Student: The target is RNA 2',3'-cyclic phosphodiesterase from a Planctomycetota bacterium.

Target sequence: MRHHRRLLQRRSLQHRTPPPAHHRRPDRSRPTVRRHATRAARGIRVRTFIAIALSDEIRTRLAAAQERLRAANCPVKWVKPDLMHVTLRFLGEIQEPAIPDIERTLASAAHGVRPFQVTVAGLGAFPERGAPRVLWAGLSDNGSLALLNRRIEDSLSQLGFAPQDRPFSPHLTLGRVKDPRRAHALRRLLDKHASATFGSCTIEELLLILSVVSPAGPTYTPLRRQRL

Starting minibinder: MDEADEISDFYYMALYQLVENSPGLSSSEREELFEEIDEVWDEFWELTEDDFDNDDEEDFVIDNMDEFYENFKARIQ

The predicted pose of the binder on its target:
Amino acid sequence: MRHHRRLLQRRSLQHRTPPPAHHRRPDRSRPTVRRHATRAARGIRVRTFIAIALSDEIRTRLAAAQERLRAANCPVKWVKPDLMHVTLRFLGEIQEPAIPDIERTLASAAHGVRPFQVTVAGLGAFPERGAPRVLWAGLSDNGSLALLNRRIEDSLSQLGFAPQDRPFSPHLTLGRVKDPRRAHALRRLLDKHASATFGSCTIEELLLILSVVSPAGPTYTPLRRQRL
Amino acid sequence: MDEADEISDFYYMALYQLVENSPGLSSSEREELFEEIDEVWDEFWELTEDDFDNDDEEDFVIDNMDEFYENFKARIQ
């Protein structure tokens, strides 16, 4: 729990004394209940998100692009190619009995949406000016991703999920810059390869994906598939 | 990339967009707000740098990013 304690306390506030030993209860003000309940007491909870998959060919080409960008010798936390996908909506922890409701959400969102092409092209960074922090590949489609996201949001609202106020802006993160001050060569490589292409694939299904977090990283398992 | 990493990137971009699109901010006010965002997100990105041990740790970080985003949005609107 020392890692958890560091997350709860800022540098300036981390000099606060941990709870006294005679009152050794962890801080339970956090919304998660897993630390203090058995699976039988809460039901089975699963961490999930709704996404579309990219083809292996696109992921291979994105991995090659990451390799070329490594030549800048800038510290970057690179996204593992096997984990690359386009997230439509994070669901967080849900109870397993809620999965049929999510399946209906996927079906409702997919209604009337035909299979569509997604094109992956372009390299860039955010912010667009100044020191780069988030490295991305461009993603384009015929508007179906935004439509699917909006329909999923509407259905989840009817199920009582809190709305996501942040904008939906689909793109593919390649990595996060750890030291923006050392990124001048990286910016030049991004500019040089700004028009790179990584291919297209046809999106034929929505996925409900189970995410399991561990010290070795997340693993993703499709729980449900909804055809378009 | 785990959920916290992806959400952190989304919030970072969304916060910048809130500042860029807010009417009535001077150039120096925008710069101060960008600096605040960068300082706070450097801390969040330190927390997400290594993979999380469990869902509770990840949820805690996500909850703090959500809270910052909502409080910041309310401040500048």

Tutor: All structures here are computed, and each effect comes from comparing predicted interfaces rather than from measurement.

Student: What is the expected affinity change for the binder variant Asp5Tyr/Tyr16Val?

Tutor: A large predicted decrease, so the starting design remains the incumbent. In its first helix, Asp5 forms salt bridges with the target's Lys77 and Arg176, and Tyr16 rests against the target's Phe126 and Pro127. The variant has no reliable pose. Losing either the charge or the ring could be responsible.

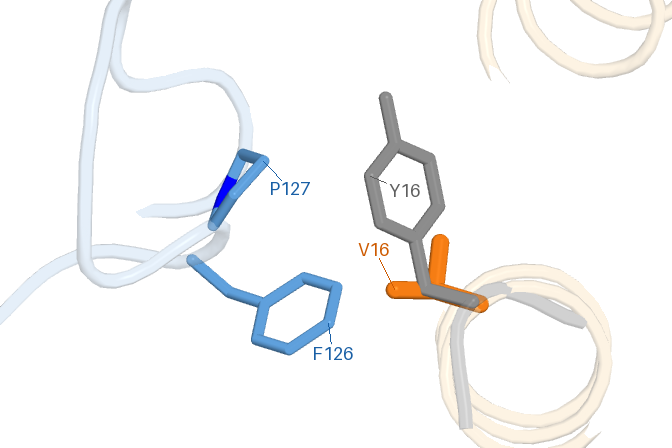
Tyr16Val overlaid on the earlier pose near target Phe126 and Pro127, with the old side chain gray, the new one orange and target residues blue. In every panel, a dashed line is a polar contact in that particular model; the description keeps to bonds found in a majority of the models.

Student: Where does Ala14Asp/Glu49Ala stand relative to the incumbent?

Tutor: Behind it in predicted binding. Binder Ala14 sits against target Pro167, a contact aspartate does not keep. Glu49, in the second helix, has a salt bridge to target Lys178 and a backbone hydrogen bond with Lys77, while alanine only grazes them. The binder also shifts, so several losses may contribute.

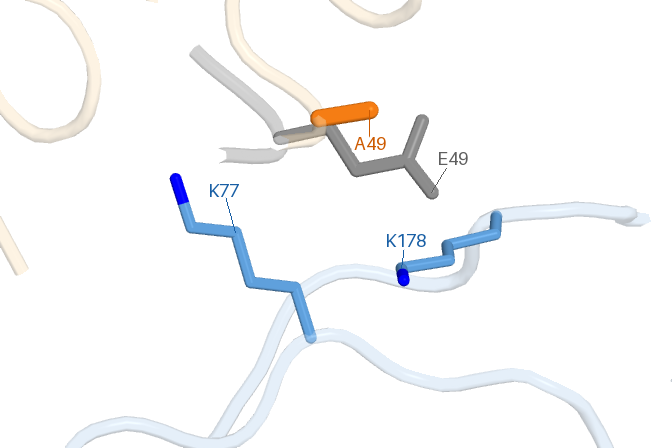
Glu49Ala with target Lys77 and Lys178.

Student: Would Asp56Glu/Arg75Lys be predicted to bind more weakly or more strongly?

Tutor: Probably neither, so the incumbent stays. Both edits preserve charge in the third helix. Asp56 lies near the target's like-charged Glu93, whereas glutamate has no lasting contact, and Lys75 gains a hydrogen bond to target Thr17. The pose moves and trades contacts around target Arg133, with no evident net benefit.

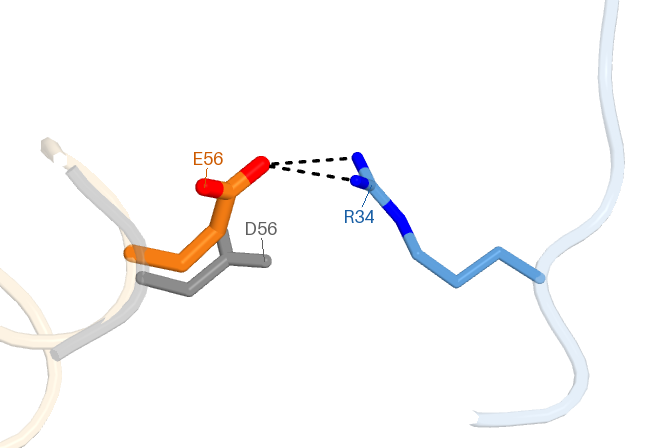
Asp56Glu near target Arg34, with the old binder overlaid on the new pose.

Student: How is Glu6Ala/Tyr69Phe expected to change affinity?

Tutor: The prediction is a steep drop, with no dependable pose. Binder Glu6 hydrogen-bonds to target Thr87 and lies against Phe90, while Tyr69 only brushes the target's Asp165 to Pro167 loop. Removing the Glu6 side chain looks the likelier cause, though the edits are not separated.

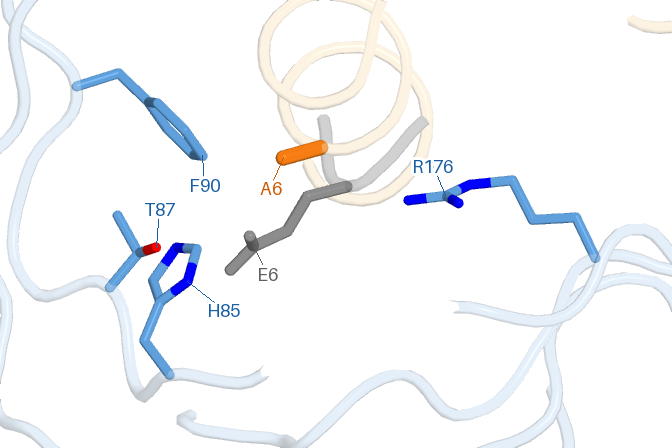
Glu6Ala with target His85, Thr87, Phe90 and Arg176.

Student: How does Trp45Leu/Glu67Ala compare with the incumbent?

Tutor: It is ahead in predicted binding and becomes the incumbent. In the second helix, Trp45 contacts target Arg133, Val134 and Arg176, and the smaller leucine keeps the arginines. Position 67 is clear of the target either way. Perhaps less bulk lets the binder settle differently, but contacts are lost as it shifts, so they don't explain the gain.

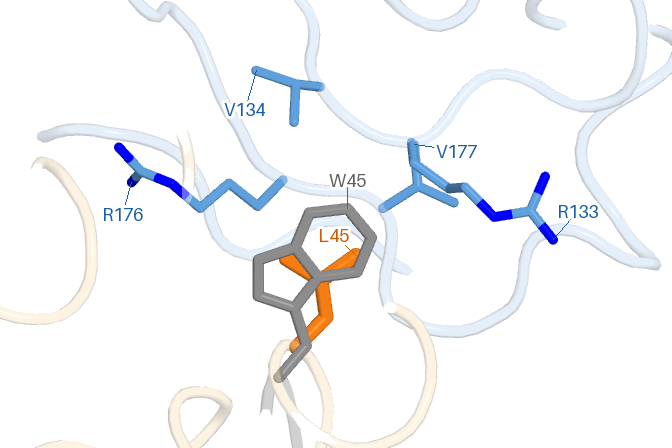
Trp45Leu with target Arg133, Val134, Arg176 and Val177.

Student: Should we expect weaker or stronger binding from Asp59Asn/Phe68Leu?

Tutor: Weaker, most likely. Binder Asp59 forms a salt bridge with target Arg47 but sits near the negative Glu93. Neutral asparagine hydrogen-bonds to both, giving up the attraction along with the repulsion. Neither residue at 68 holds a target contact. The pose changes, and binder Phe10, Tyr11 and Leu45 lose packing, which could stem from either edit.

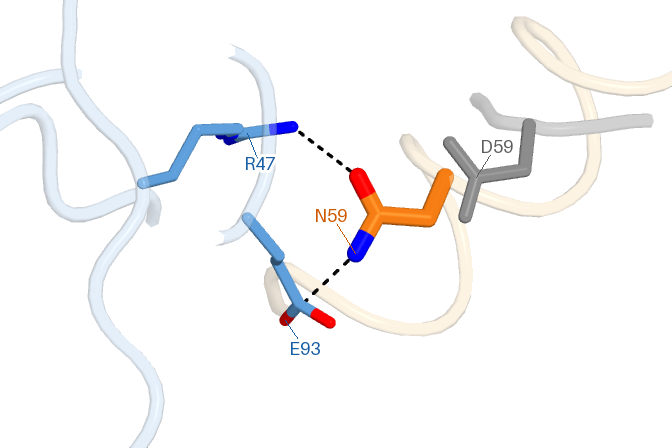
Asp59Asn with target Arg47 and Glu93.

Student: What affinity change is predicted for Glu32Arg/Asn54Thr?

Tutor: None to speak of, and neither edit is kept. Binder position 32 stays off the target, and loop position 54 just skims target Val213 before and after. Salt bridges appear elsewhere, from binder Asp59 to target Arg34 and binder Lys73 to target Asp165, without changing the standing.

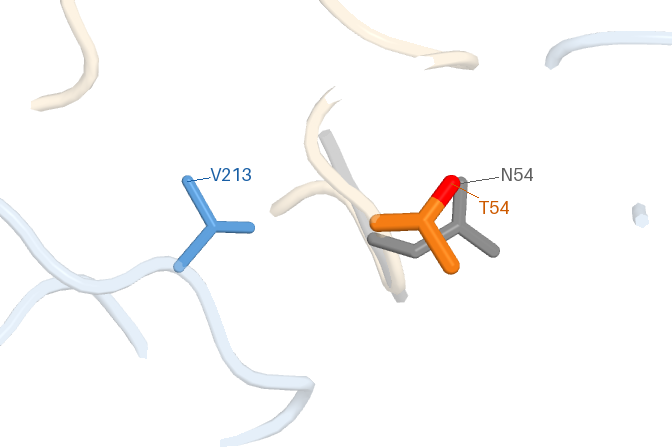
Asn54Thr beside target Val213.

Student: Where does Asp5Glu/Trp41Leu stand?

Tutor: Far behind the incumbent in the predictions, with no trustworthy pose. Binder Asp5 pairs with target Lys77 and Arg176, and glutamate offers the same charge on a longer arm. Trp41 has no persistent target contact, though a large ring can support a binder's own fold. This pair alone cannot tell us which edit matters.

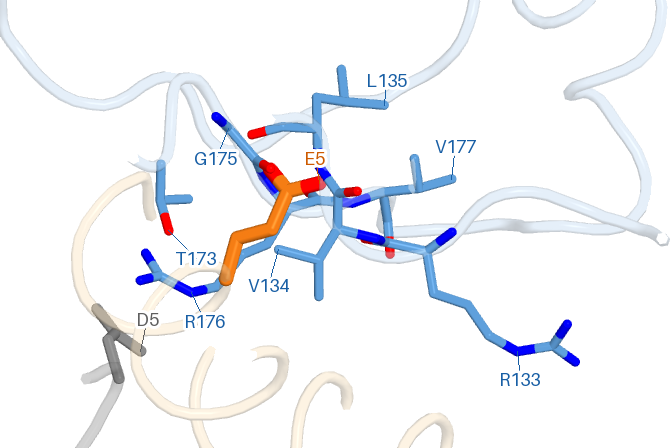
Asp5Glu overlaid on the earlier pose, with target residues including Arg133, Thr173 and Arg176.

Student: Is Phe52Trp/Glu57Asp modelled as a weaker or a stronger binder?

Tutor: Much weaker. Phe52, in a binder loop, lightly touches target Val213 to Pro215, and tryptophan only grazes Val213. Position 57 has no firm contact in either form. The binder moves and its Leu45 leaves target Arg133. The larger ring may fit poorly, but these small contact changes hardly account for such a fall.

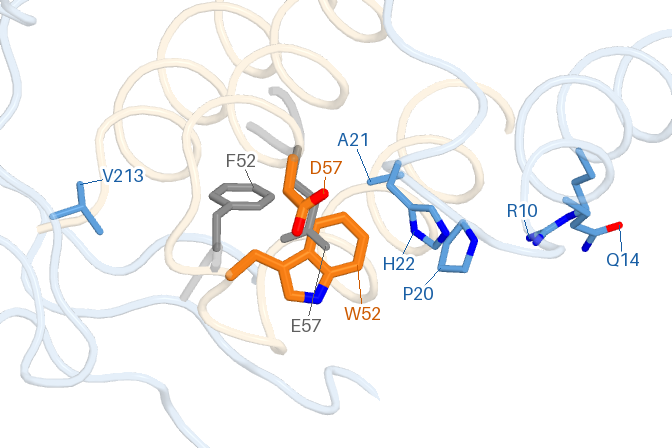
Phe52Trp/Glu57Asp with target residues including Arg10, His22 and Val213.

Student: What is the expected effect of Glu35Asp/Asn71Glu on affinity?

Tutor: Essentially none, so the incumbent holds. Asp35 forms a salt bridge with target Arg129 that glutamate lacked, and binder Tyr16 also meets that arginine. Position 71 stays out of contact. An exposed salt bridge competes with water, which may be why it adds so little.

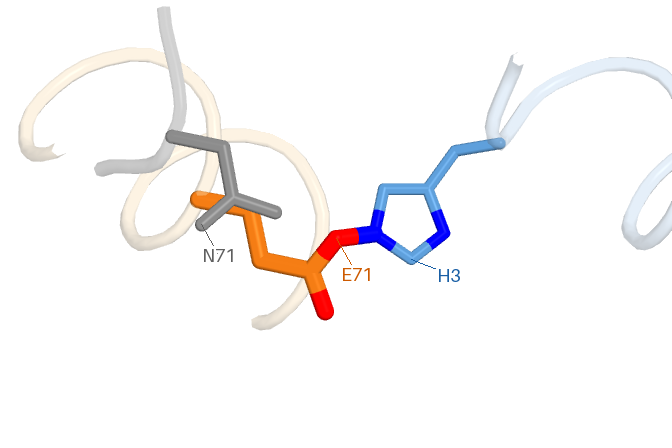
Asn71Glu with target His3.

Student: How does Asp5Glu/Glu58Met fare against the incumbent?

Tutor: It moves ahead in predicted binding, and both edits are carried forward. Glu5 preserves the salt bridges to target Lys77 and Arg176. In the third helix, Glu58 hardly reaches target Val213, whereas methionine's flexible, nonpolar chain packs against both Val213 and Arg47. That plausibly helps, though it isn't isolated. Since Glu5 is tolerated here, Trp41Leu becomes the main suspect in the earlier pair.

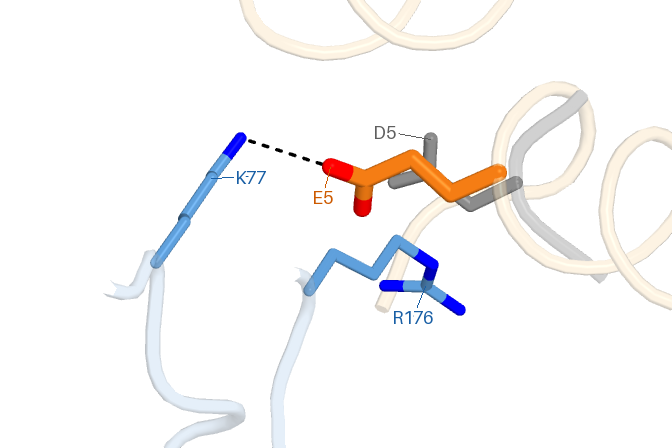
Asp5Glu with target Lys77 and Arg176.

Student: Would Ile7Lys/Leu47Arg be expected to bind more weakly or more strongly?

Tutor: Far more weakly, most likely. Binder Ile7 nestles against target Phe90 and Arg166, and lysine keeps only Phe90. Binder Leu47 brushes target Leu13, while arginine finds no stable partner, and the pose shifts. Both edits replace a hydrophobic side chain with a positive one, probably a poor match for this arginine-rich target.

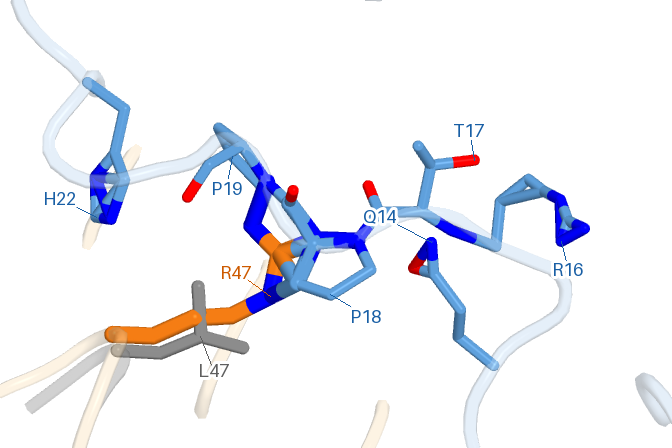
Leu47Arg near target Gln14, Arg16 and Pro18, with the old binder overlaid on the new pose.

Student: What does the prediction say about affinity for Ile62Val/Phe68Trp?

Tutor: No real change, and the incumbent stays. Shortening binder Ile62 removes a faint contact with target Arg47. Trp68 reaches target Arg16, which phenylalanine did not, and binder Asp55 comes to rest on Arg47. These seem to be marginal contacts, or changes that cancel.

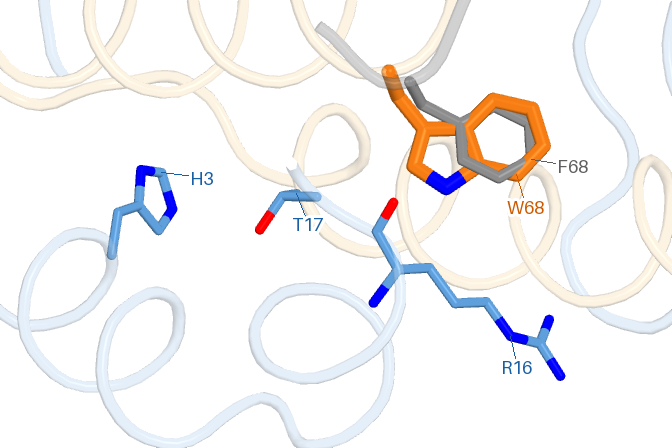
Phe68Trp with target His3, Arg16 and Thr17.

Student: Where does Phe10Glu/Asn71Glu stand relative to the incumbent?

Tutor: Ahead in predicted binding, making it the new incumbent. Phe10, in the first helix, lies against target Arg166, Ser169 and His171. Glutamate still packs against Arg166 and His171 and adds a salt bridge to the arginine. Glu71 merely skirts target His15 and Arg16. The pose shifts, and binder Asp51 loses its contacts with target Pro215 and Gly217. Asn71Glu was in an earlier neutral pair, so the new charge at 10 is the likelier contributor.

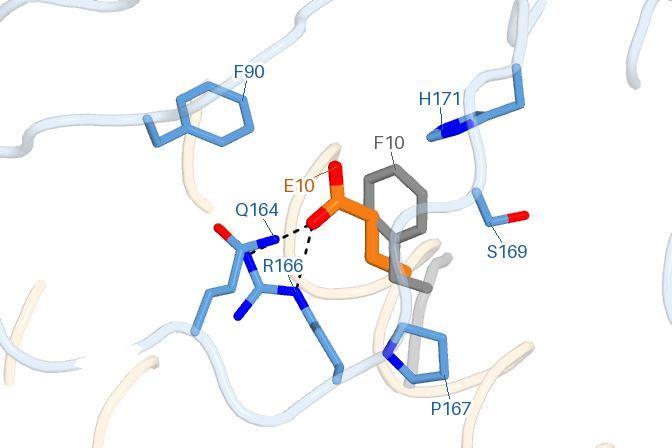
Phe10Glu with target residues including Arg166, Ser169 and His171.

Student: Is binding predicted to weaken or strengthen with Glu32Arg/Phe68Leu?

Tutor: To weaken. Binder position 32 remains away from the target, and Leu68 only grazes target Ser12, where phenylalanine had no regular contact. The shifted pose even gains contacts with target Lys77, so contacts don't explain the result. Both variants carrying Phe68Leu fall behind while the one with tryptophan holds level, hinting that an aromatic ring there supports the binder's shape.

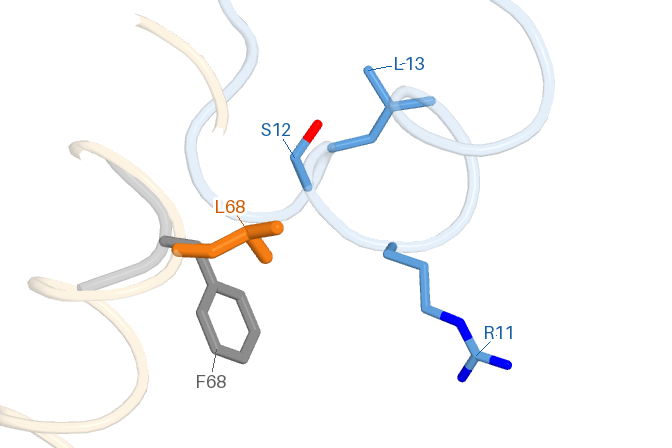
Phe68Leu with target Arg11, Ser12 and Leu13.

Student: What is the expected affinity change for Ile7Asp/Asp38Tyr?

Tutor: A large predicted decrease. Asp7 keeps isoleucine's contact with target Phe90 and adds a salt bridge to Arg166. Tyr38 lies against target Arg133 as aspartate did, but without the complementary charge. As the binder moves, its Asp9 loses a hydrogen bond to target Thr173 and its Leu45 leaves Arg133. Both variants with a charge at 7 fall far behind, suggesting a hydrophobic preference, although each carries another edit.

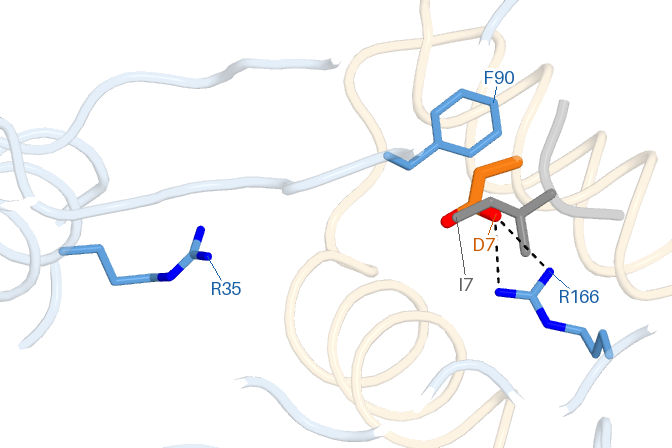
Ile7Asp with target Arg35, Phe90 and Arg166.

Student: Which design comes out best overall?

Tutor: The one carrying Asp5Glu/Phe10Glu/Trp45Leu/Glu58Met/Glu67Ala/Asn71Glu. Its modelled interface is confident, and it is predicted to bind far better than the start.

Its sequence is: MDEAEEISDEYYMALYQLVENSPGLSSSEREELFEEIDEVWDEFLELTEDDFDNDDEMDFVIDNMDAFYEEFKARIQ

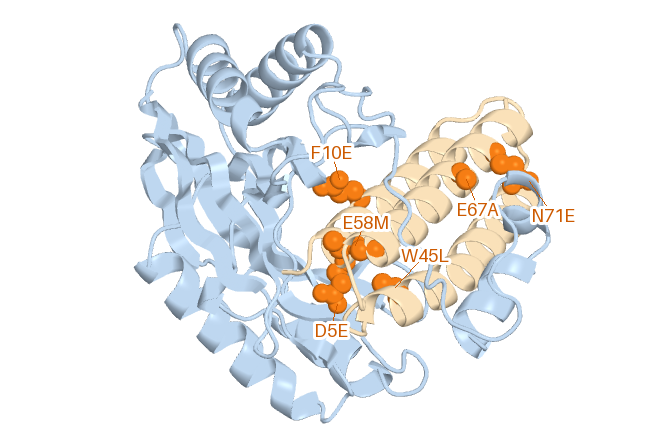
The final complex, with the target pale blue, the binder pale orange and side chains that differ from the start as orange spheres.

Student: What does this target want from a binder?

Tutor: The predictions favor an acidic first helix with well-placed hydrophobic side chains. Binder Glu3 pairs with target Arg47, Glu5 with Lys77 and Arg176, Asp9 with Arg176, and Glu10 with Arg166, while Glu6 hydrogen-bonds to Thr87. Hydrophobic Ile7 covers target Phe90, Tyr11 meets Arg166, and Tyr12, Met13 and Tyr16 gather around Phe126.

The other helices appear to add support. Binder Asp42 and Leu45 bring charge and moderate bulk to target Arg133, Glu49 pairs with Lys178, and nonpolar Met58 and acidic Asp59 meet Arg47.

Because the edits come in pairs, the cautions are inferences. The predictions argue against removing the acids at binder positions 5, 6, 38, 49 and 59, putting a charge at 7, shrinking Tyr16 or enlarging Phe52. They also favor keeping aromatic rings at 41 and 68, even without steady target contact. An extra salt bridge is not enough in itself, and seems most useful when the surrounding packing survives.